A lone cysteine sits on a strand of this target, beside a helix that mixes greasy and acidic side chains. The target is a HicB-like antitoxin domain-containing protein from the Patescibacteria group, and the binder is an antibody Fv. Every structure and effect on binding here is a prediction model's informed guess, and none has been measured.

Target: MNWLNSQSKIRVTELAVSLPVAFIEEGNTVIAYTPSLDLSTCGQNKTEAKKMFEEAVQIFFDDLVESDTVDEVLSGLGWKKDLKQASWVPPVVSQESIGVKVPALA

Starting design: VH: EVKLVESGGGLVKPGGSLKLSCAASGFTFSRAIMSWVRQTPEKRLEWVVSIMSNGMTFYLDSVKGRFTVSRDNARNILYLQMTSLRSEDTAMYFCARSLGPYVYTLKGLGVWGAGTSVTVSS VL: DVLMTQTPLSLPVSLGDQASISCRSSQTINPEYGLSTLDWFLQKPGQSPKLLIYKISKRFSGVPDRFSGSGSGTDFTLKISRVEAEDLGVYYCFQSSWTRQTFGGGTKLEIK

Predicted complex (target, then binder):
Amino acid sequence: MNWLNSQSKIRVTELAVSLPVAFIEEGNTVIAYTPSLDLSTCGQNKTEAKKMFEEAVQIFFDDLVESDTVDEVLSGLGWKKDLKQASWVPPVVSQESIGVKVPALA
Amino acid sequence: EVKLVESGGGLVKPGGSLKLSCAASGFTFSRAIMSWVRQTPEKRLEWVVSIMSNGMTFYLDSVKGRFTVSRDNARNILYLQMTSLRSEDTAMYFCARSLGPYVYTLKGLGVWGAGTSVTVSS
Amino acid sequence: DVLMTQTPLSLPVSLGDQASISCRSSQTINPEYGLSTLDWFLQKPGQSPKLLIYKISKRFSGVPDRFSGSGSGTDFTLKISRVEAEDLGVYYCFQSSWTRQTFGGGTKLEIK
Repeated sequence: MNWLNSQSKIRVTELAVSLPVAFIEEGNTVIAYTPSLDLSTCGQNKTEAKKMFEEAVQIFFDDLVESDTVDEVLSGLGWKKDLKQASWVPPVVSQESIGVKVPALA
Repeated sequence: EVKLVESGGGLVKPGGSLKLSCAASGFTFSRAIMSWVRQTPEKRLEWVVSIMSNGMTFYLDSVKGRFTVSRDNARNILYLQMTSLRSEDTAMYFCARSLGPYVYTLKGLGVWGAGTSVTVSS
Repeated sequence: DVLMTQTPLSLPVSLGDQASISCRSSQTINPEYGLSTLDWFLQKPGQSPKLLIYKISKRFSGVPDRFSGSGSGTDFTLKISRVEAEDLGVYYCFQSSWTRQTFGGGTKLEIK
């Protein structure tokens, strides 16, 4: 049996990963965005935008698996393998809110 | 192979109506953002409308209220219903799909059809 | 609306030349949060437009590496390192957000 042929068909199992998501108003729409994948979608409100984002992420990974490009694409987005946990780690250091001063309305 | 084939163009008088179709194959149509783009006789390109997988639509301001995009995900057909047509609507109309496999949910005009011609003239 | 201005309108070249096409927007193209981006298309004579570059600098599938895109803010450039006969035609830049999408007026790349 040829071990190299078996290894070329390795499938990634699903592992839970949390992504940072920003919700941004643009006109009458809400955009959902994650820097971890450089992926956005939109909806008529935050609830719909979140639902659309969850679906968009699922489609994104479905497409990577079908095209056998998970390693190439995630590495290009700055994700790293944690071989100990058999998982991909997104390139997120932290999320913070920083207080700033803005010009007052005239 | 991804294929987009537009049809339904023709000659119509100002104020008239016309319905364009785009038959799609070779990809998961229901997941894609689909668009209509037109090219005027002066070779200017104009984005006309996009429709998301959930049916949410975005229109060029000058066609709002006159054009209606729809999609039939069971038959893989994109439609553009045009009404109250004006001379400035004269153009080649292209059907376009969003970007490729892992970016179906992103905007873009990754694959274009050959177009169907619409002429609005007295 | 976002106005996209391309220069030059016509770019005569000899085969093998380097070519550079400019696109300027009336508003900042902000790729952060996926708000807006800039793409490039080529329309060869008698054909529909074809995507070359998306997200400012990424080559679409099958596009030769002699094509490169760059820029930020309001100023963007498409470069062709060695023009070939198959590169002749009209180049369009294109900005898109979720609600508004605008093409530039086009730049015709043609033989001197």

Numbering runs sequentially along each chain, without an antibody scheme. Each variant is built on and compared with the incumbent, the best design so far.

The first variant changes heavy-chain tyrosine 102 to leucine, and light-chain tyrosine 33 to valine, glycine 34 to serine and threonine 99 to histidine. The heavy-chain tyrosine rests on target Leu64 and the light-chain one on target Ala22, Ile24 and Tyr33; the others only graze the surface. The set is flagged as probably looser than the incumbent. No reliable pose emerges, so lost aromatic packing is only a possible cause.

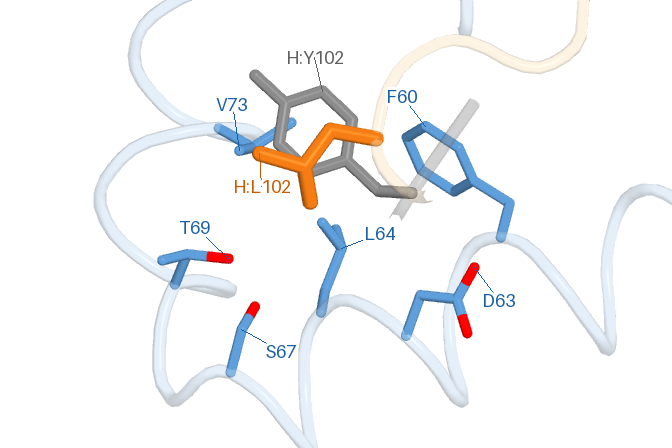
Heavy-chain tyrosine 102 to leucine near target Asp63 and Leu64, with the old side chain gray, the new one orange and the target blue. The close-ups each come from a single predicted structure, whose polar contacts are dashed; the text goes by what most predictions agree on, which may be fewer bonds.

Next, heavy-chain asparagine 54 goes to leucine, tyrosine 104 to isoleucine and threonine 105 to glutamate, with light-chain tyrosine 33 to phenylalanine. The heavy-chain residues touch target Met52, Asp63 and Ala56 respectively, and the light-chain tyrosine covers the strands. Together, the edits appear in the model to disfavor binding strongly. The pose is uncertain, though a glutamate may be unwelcome against an acidic helix.

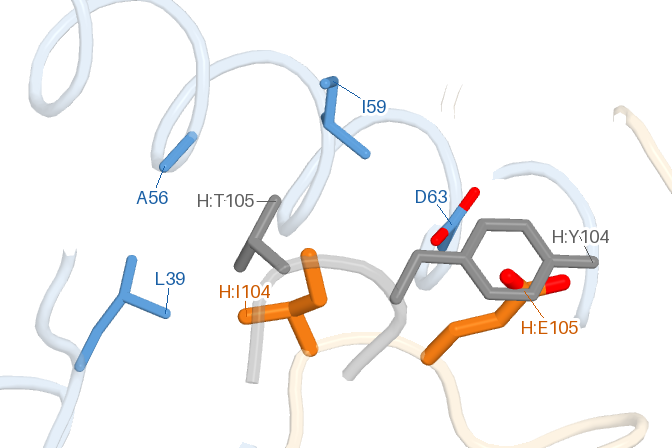
Heavy-chain tyrosine 104 to isoleucine and threonine 105 to glutamate, overlaid on the earlier pose near target Ala56, Ile59 and Asp63.

Another variant takes heavy-chain threonine 105 to serine and leucine 106 to asparagine, and light-chain lysine 58 to asparagine and tryptophan 98 to proline. The threonine touches target Ala56, while the leucine and lysine contribute little contact. The tryptophan, in CDR-L3, spans target Ile31, Ser40, Thr41 and Cys42, hydrogen-bonding to the serine. Predicted binding worsens. No pose can be trusted, but losing that broad ring is a plausible cause.

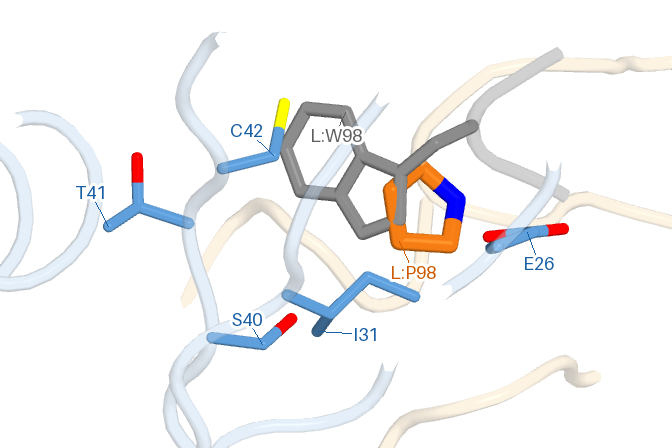
Light-chain tryptophan 98 to proline beside target Ile31, Ser40 and Cys42.

Now heavy-chain threonine 28 goes to histidine, serine 53 to tryptophan, tyrosine 102 to histidine and leucine 106 to arginine. The threonine has no stable contact, the serine grazes target Met52, the tyrosine rests on target Leu64, and the leucine brushes target Asp38 and Ser40. This combination is probably tighter in the model and becomes the incumbent.

The pose shifts, and heavy-chain Trp53 lies across target Met52, Glu55, Ala56 and Ile59, hydrogen-bonding to the glutamate. Heavy-chain His28 bonds to target Glu66, and heavy-chain Arg31 trades a salt bridge with target Asp62 for one with Glu66. The other two new residues find no steady partner. Covering the helix with an indole plausibly helps, though no edit is isolated.

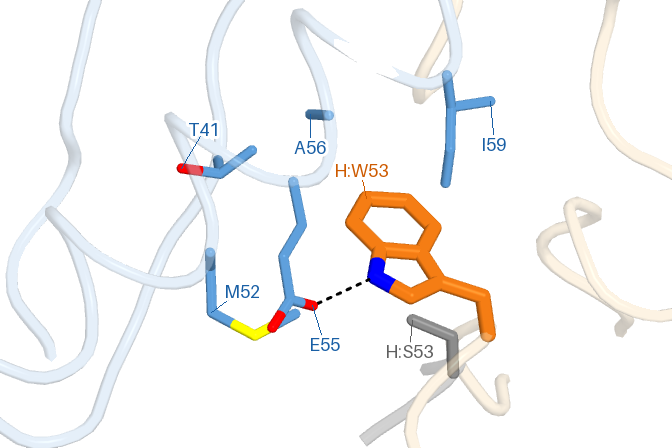
Heavy-chain serine 53 to tryptophan against target Met52, Glu55, Ala56 and Ile59.

The next edits are heavy-chain asparagine 54 to serine, phenylalanine 58 to proline and valine 103 to alanine, with light-chain glycine 34 to alanine. The asparagine touches target Met52 and the phenylalanine target Cys42; the others barely reach the target. As a group, they appear to disfavor modelled binding heavily. Without a dependable pose, one can only suspect that proline removes packing and distorts CDR-H2.

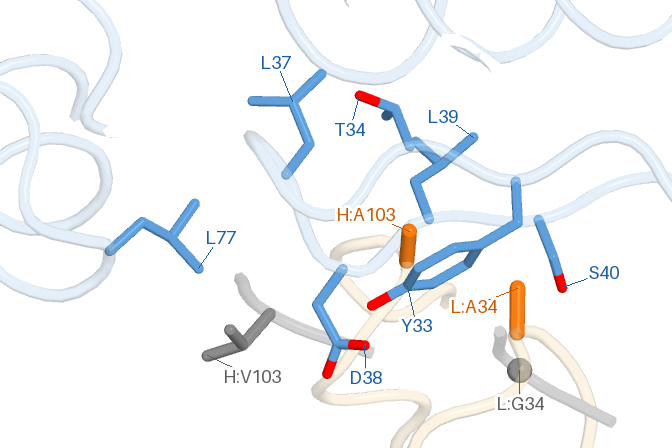
Light-chain glycine 34 to alanine and heavy-chain valine 103 to alanine, overlaid on the earlier pose near target Tyr33, Leu37, Asp38 and Ser40.

Heavy-chain tryptophan 53 to phenylalanine comes with heavy-chain proline 101 to lysine. The tryptophan covers the helix, while the proline has no regular partner. Binding is predicted to worsen. Phenylalanine touches the same residues but cannot hydrogen-bond to target Glu55, and the lysine only skims target Asp63 and Ser67. The indole's nitrogen may therefore matter alongside its bulk.

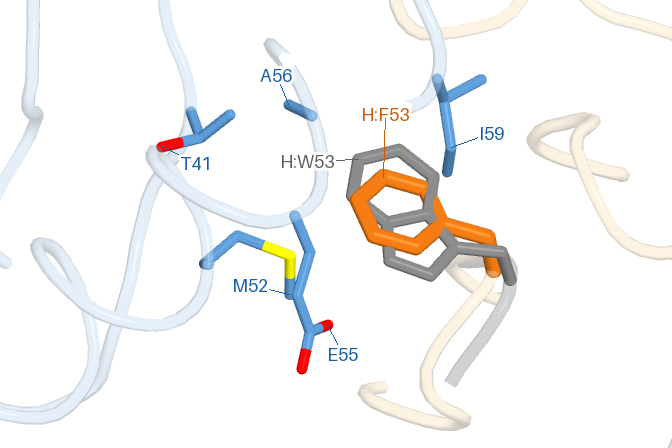
Heavy-chain tryptophan 53 to phenylalanine beside target Met52, Glu55 and Ile59.

Heavy-chain arginine 31 and asparagine 54 each go to histidine, with heavy-chain proline 101 to threonine and light-chain lysine 55 to threonine. The arginine forms salt bridges with target Asp63 and Glu66, and the lysine with target Asp38. The asparagine touches target Met52, and the proline sits free. The variant registers as probably looser.

Heavy-chain His31 hydrogen-bonds to target Asp63 and heavy-chain His54 to the backbone of target Cys42, but neither threonine engages. The pose moves, and heavy-chain Trp53 loses its hydrogen bond. Neutral bonds seem poor substitutes for the lost charge pairs.

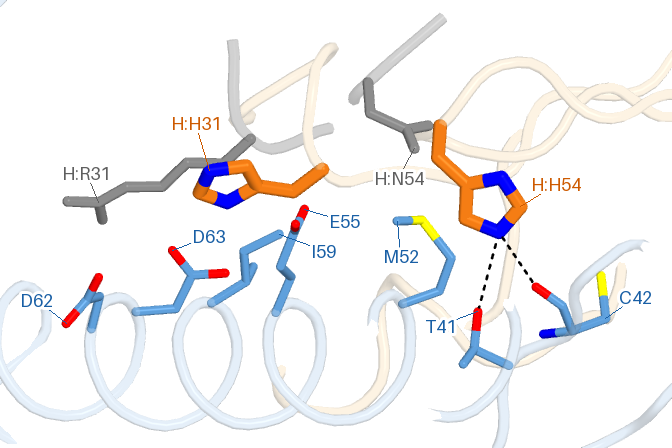
Heavy-chain arginine 31 and asparagine 54 to histidine, with target Cys42, Met52, Ile59 and Asp63.

Heavy-chain tryptophan 53 to threonine and light-chain tryptophan 98 to proline replace the rings lying on the helix and the strands. The pair appears to disfavor predicted binding sharply. In a shifted pose, the threonine still bonds to target Glu55 but loses the packing, and the proline reaches only target Ile31. The hydrogen bond alone seems unable to make up for so much uncovered surface.

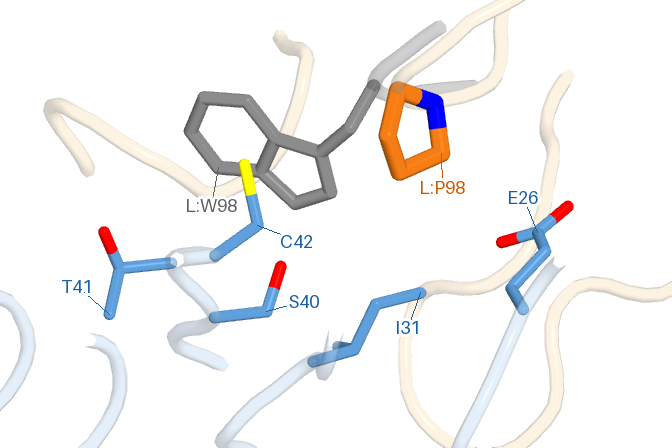
Light-chain tryptophan 98 to proline, with target Ile31, Ser40, Thr41 and Cys42.

A single edit, heavy-chain methionine 52 to phenylalanine, alters a CDR-H2 residue that leans on target Met52. Predicted binding improves, and this variant takes over as incumbent. The ring keeps that contact while the pose adjusts, bringing heavy-chain Met56 onto target Cys42 and heavy-chain Phe58 onto target Thr29. Light-chain Trp98 gives up its hydrogen bond. A rigid ring probably seats the loop better between strand and helix.

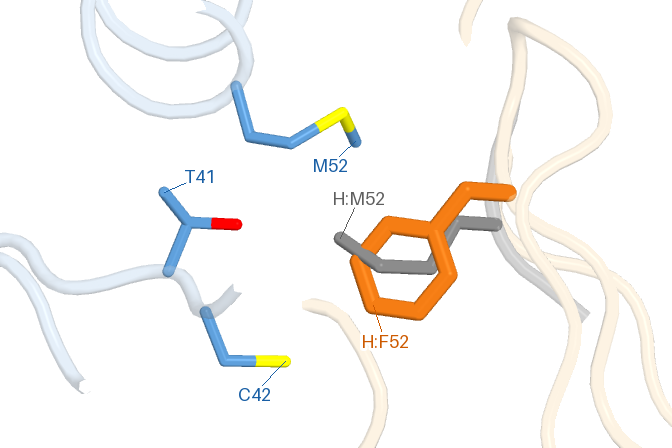
Heavy-chain methionine 52 to phenylalanine near target Thr41, Cys42 and Met52.

Heavy-chain phenylalanine 52 to glutamine replaces that ring on target Met52 with an amide. This edit is flagged as probably much looser. Glutamine only brushes target Cys42 and Met52, and neighboring heavy-chain Met56 and Phe58 each lose a contact. A flexible polar group apparently suits this nonpolar spot poorly.

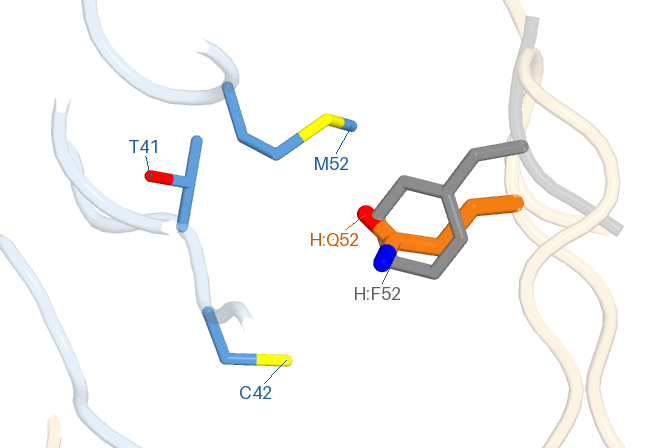
Heavy-chain phenylalanine 52 to glutamine near target Cys42 and Met52.

Heavy-chain tryptophan 53 to aspartate is paired with light-chain tryptophan 98 to threonine, exchanging the residues over target Met52 to Ile59 and around target Ile31 and Cys42. Jointly, they appear to disfavor computed binding severely. No credible pose results. Lost packing is the likely reason, perhaps compounded by repulsion from target Glu55.

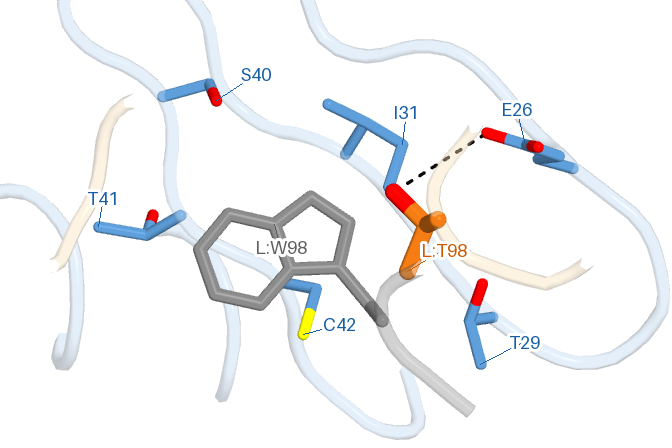
Light-chain tryptophan 98 to threonine beside target Ile31, Ser40 and Cys42.

Heavy-chain phenylalanine 52 goes to leucine, and light-chain glycine 34 to arginine. The ring sits on target Met52, and the glycine just reaches target Ser40. Modelled binding worsens. The arginine lies against target Tyr33 and forms a salt bridge with target Asp38, but the leucine hardly touches target Met52 and its CDR-H2 neighbors lose contacts. That looser packing may outweigh the new charge pair.

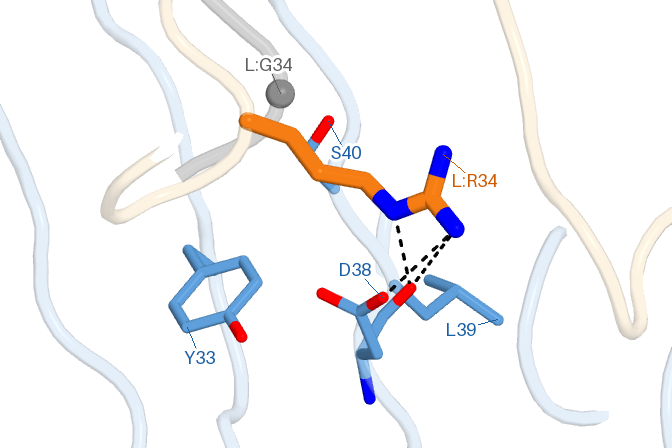
Light-chain glycine 34 to arginine with target Tyr33, Asp38 and Ser40.

Heavy-chain threonine 57 to asparagine changes a CDR-H2 residue with no lasting target contact. The prediction is probably indistinguishable from the incumbent, which stays. Asparagine finds no partner either, as one would expect of a side chain away from the interface.

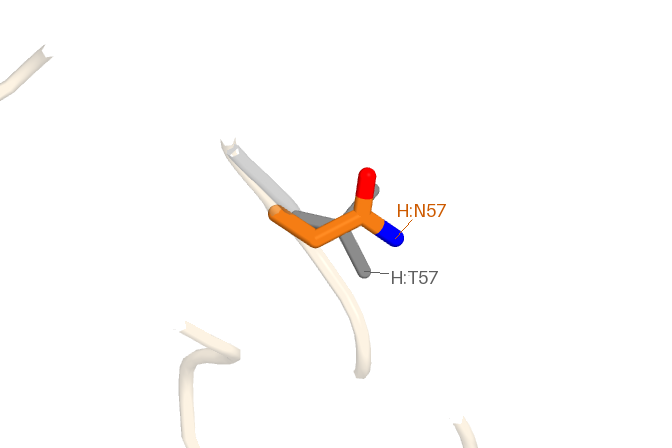
Heavy-chain threonine 57 to asparagine, with no target residue near enough to draw.

Light-chain glycine 34 goes to aspartate and arginine 100 to leucine. The glycine grazes target Ser40, and the arginine has no steady contact. Taken together, they appear to favor predicted binding, and both are carried forward.

The aspartate touches and hydrogen-bonds to target Ser40, while the leucine stays clear. Farther away, heavy-chain His102 gains hydrogen bonds to target Asp63, and heavy-chain Arg31 settles against target Asp62. The bond to the serine may help, but an indirect effect of the leucine is also possible.

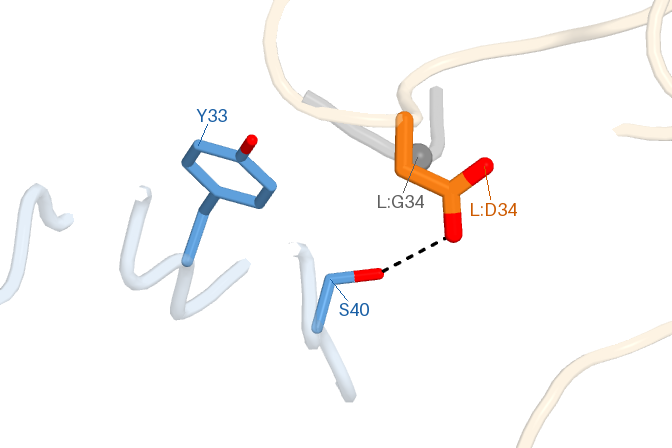
Light-chain glycine 34 to aspartate beside target Tyr33 and Ser40.

Heavy-chain phenylalanine 52 goes to valine and asparagine 54 to tyrosine. The ring now contacts target Cys42 and Met52, and the asparagine touches target Met52 and bonds to target Glu55. Predicted binding worsens greatly. Valine scarcely reaches the cysteine, while tyrosine stays on the methionine but bonds to the cysteine's backbone in place of the glutamate. Underfilling position 52 again looks costly, though the tyrosine may share the blame.

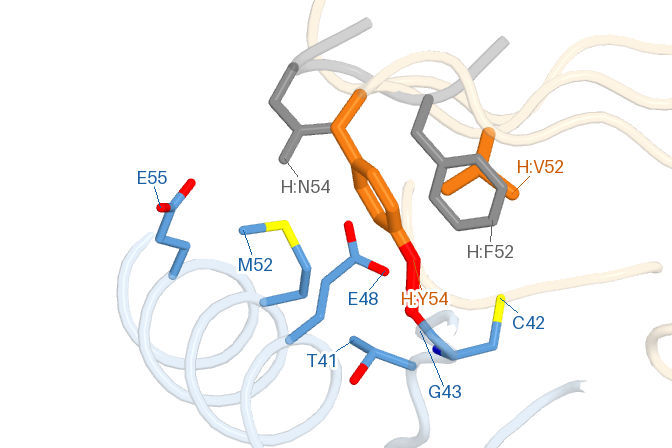
Heavy-chain phenylalanine 52 to valine and asparagine 54 to tyrosine, with target Cys42, Met52 and Glu55.

The best design carries heavy-chain His28, Phe52, Trp53, His102 and Arg106, with light-chain Asp34 and Leu100. It is predicted to bind far better than the start, with a confidently modelled interface.

Final design: VH: EVKLVESGGGLVKPGGSLKLSCAASGFHFSRAIMSWVRQTPEKRLEWVVSIFWNGMTFYLDSVKGRFTVSRDNARNILYLQMTSLRSEDTAMYFCARSLGPHVYTRKGLGVWGAGTSVTVSS VL: DVLMTQTPLSLPVSLGDQASISCRSSQTINPEYDLSTLDWFLQKPGQSPKLLIYKISKRFSGVPDRFSGSGSGTDFTLKISRVEAEDLGVYYCFQSSWTLQTFGGGTKLEIK

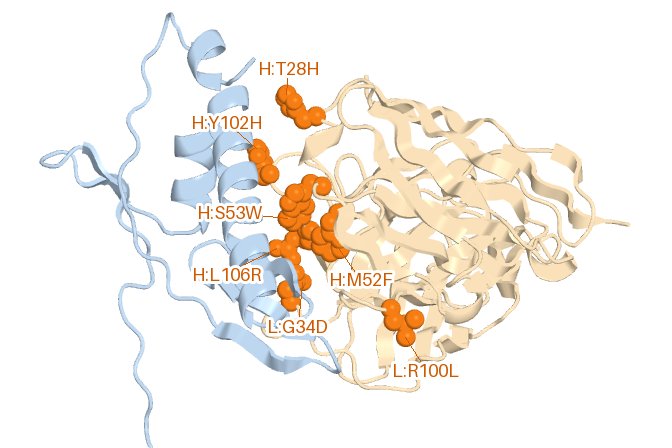
The final complex, with the target pale blue, the binder pale orange and side chains that differ from the start as orange spheres.

The predictions favor aromatic cover around target Cys42 and Met52. Heavy-chain position 52 has the clearest evidence, preferring phenylalanine to methionine and glutamine in single edits. Bundled edits suggest tryptophan at heavy-chain 53, to cover the helix and bond to target Glu55, and at light-chain 98, to cover the strands. Heavy-chain Phe58 and light-chain Tyr33 extend that packing.

Around this core, the favored design meets target Asp63 and Glu66 with heavy-chain Arg31, His28 and His102, target Asp38 with light-chain Lys55, and target Ser40 with light-chain Asp34. The predictions argue against shrinking the central rings, making them polar, or giving up the existing salt bridges. New polar contacts do not rescue any variant that sacrifices the central packing.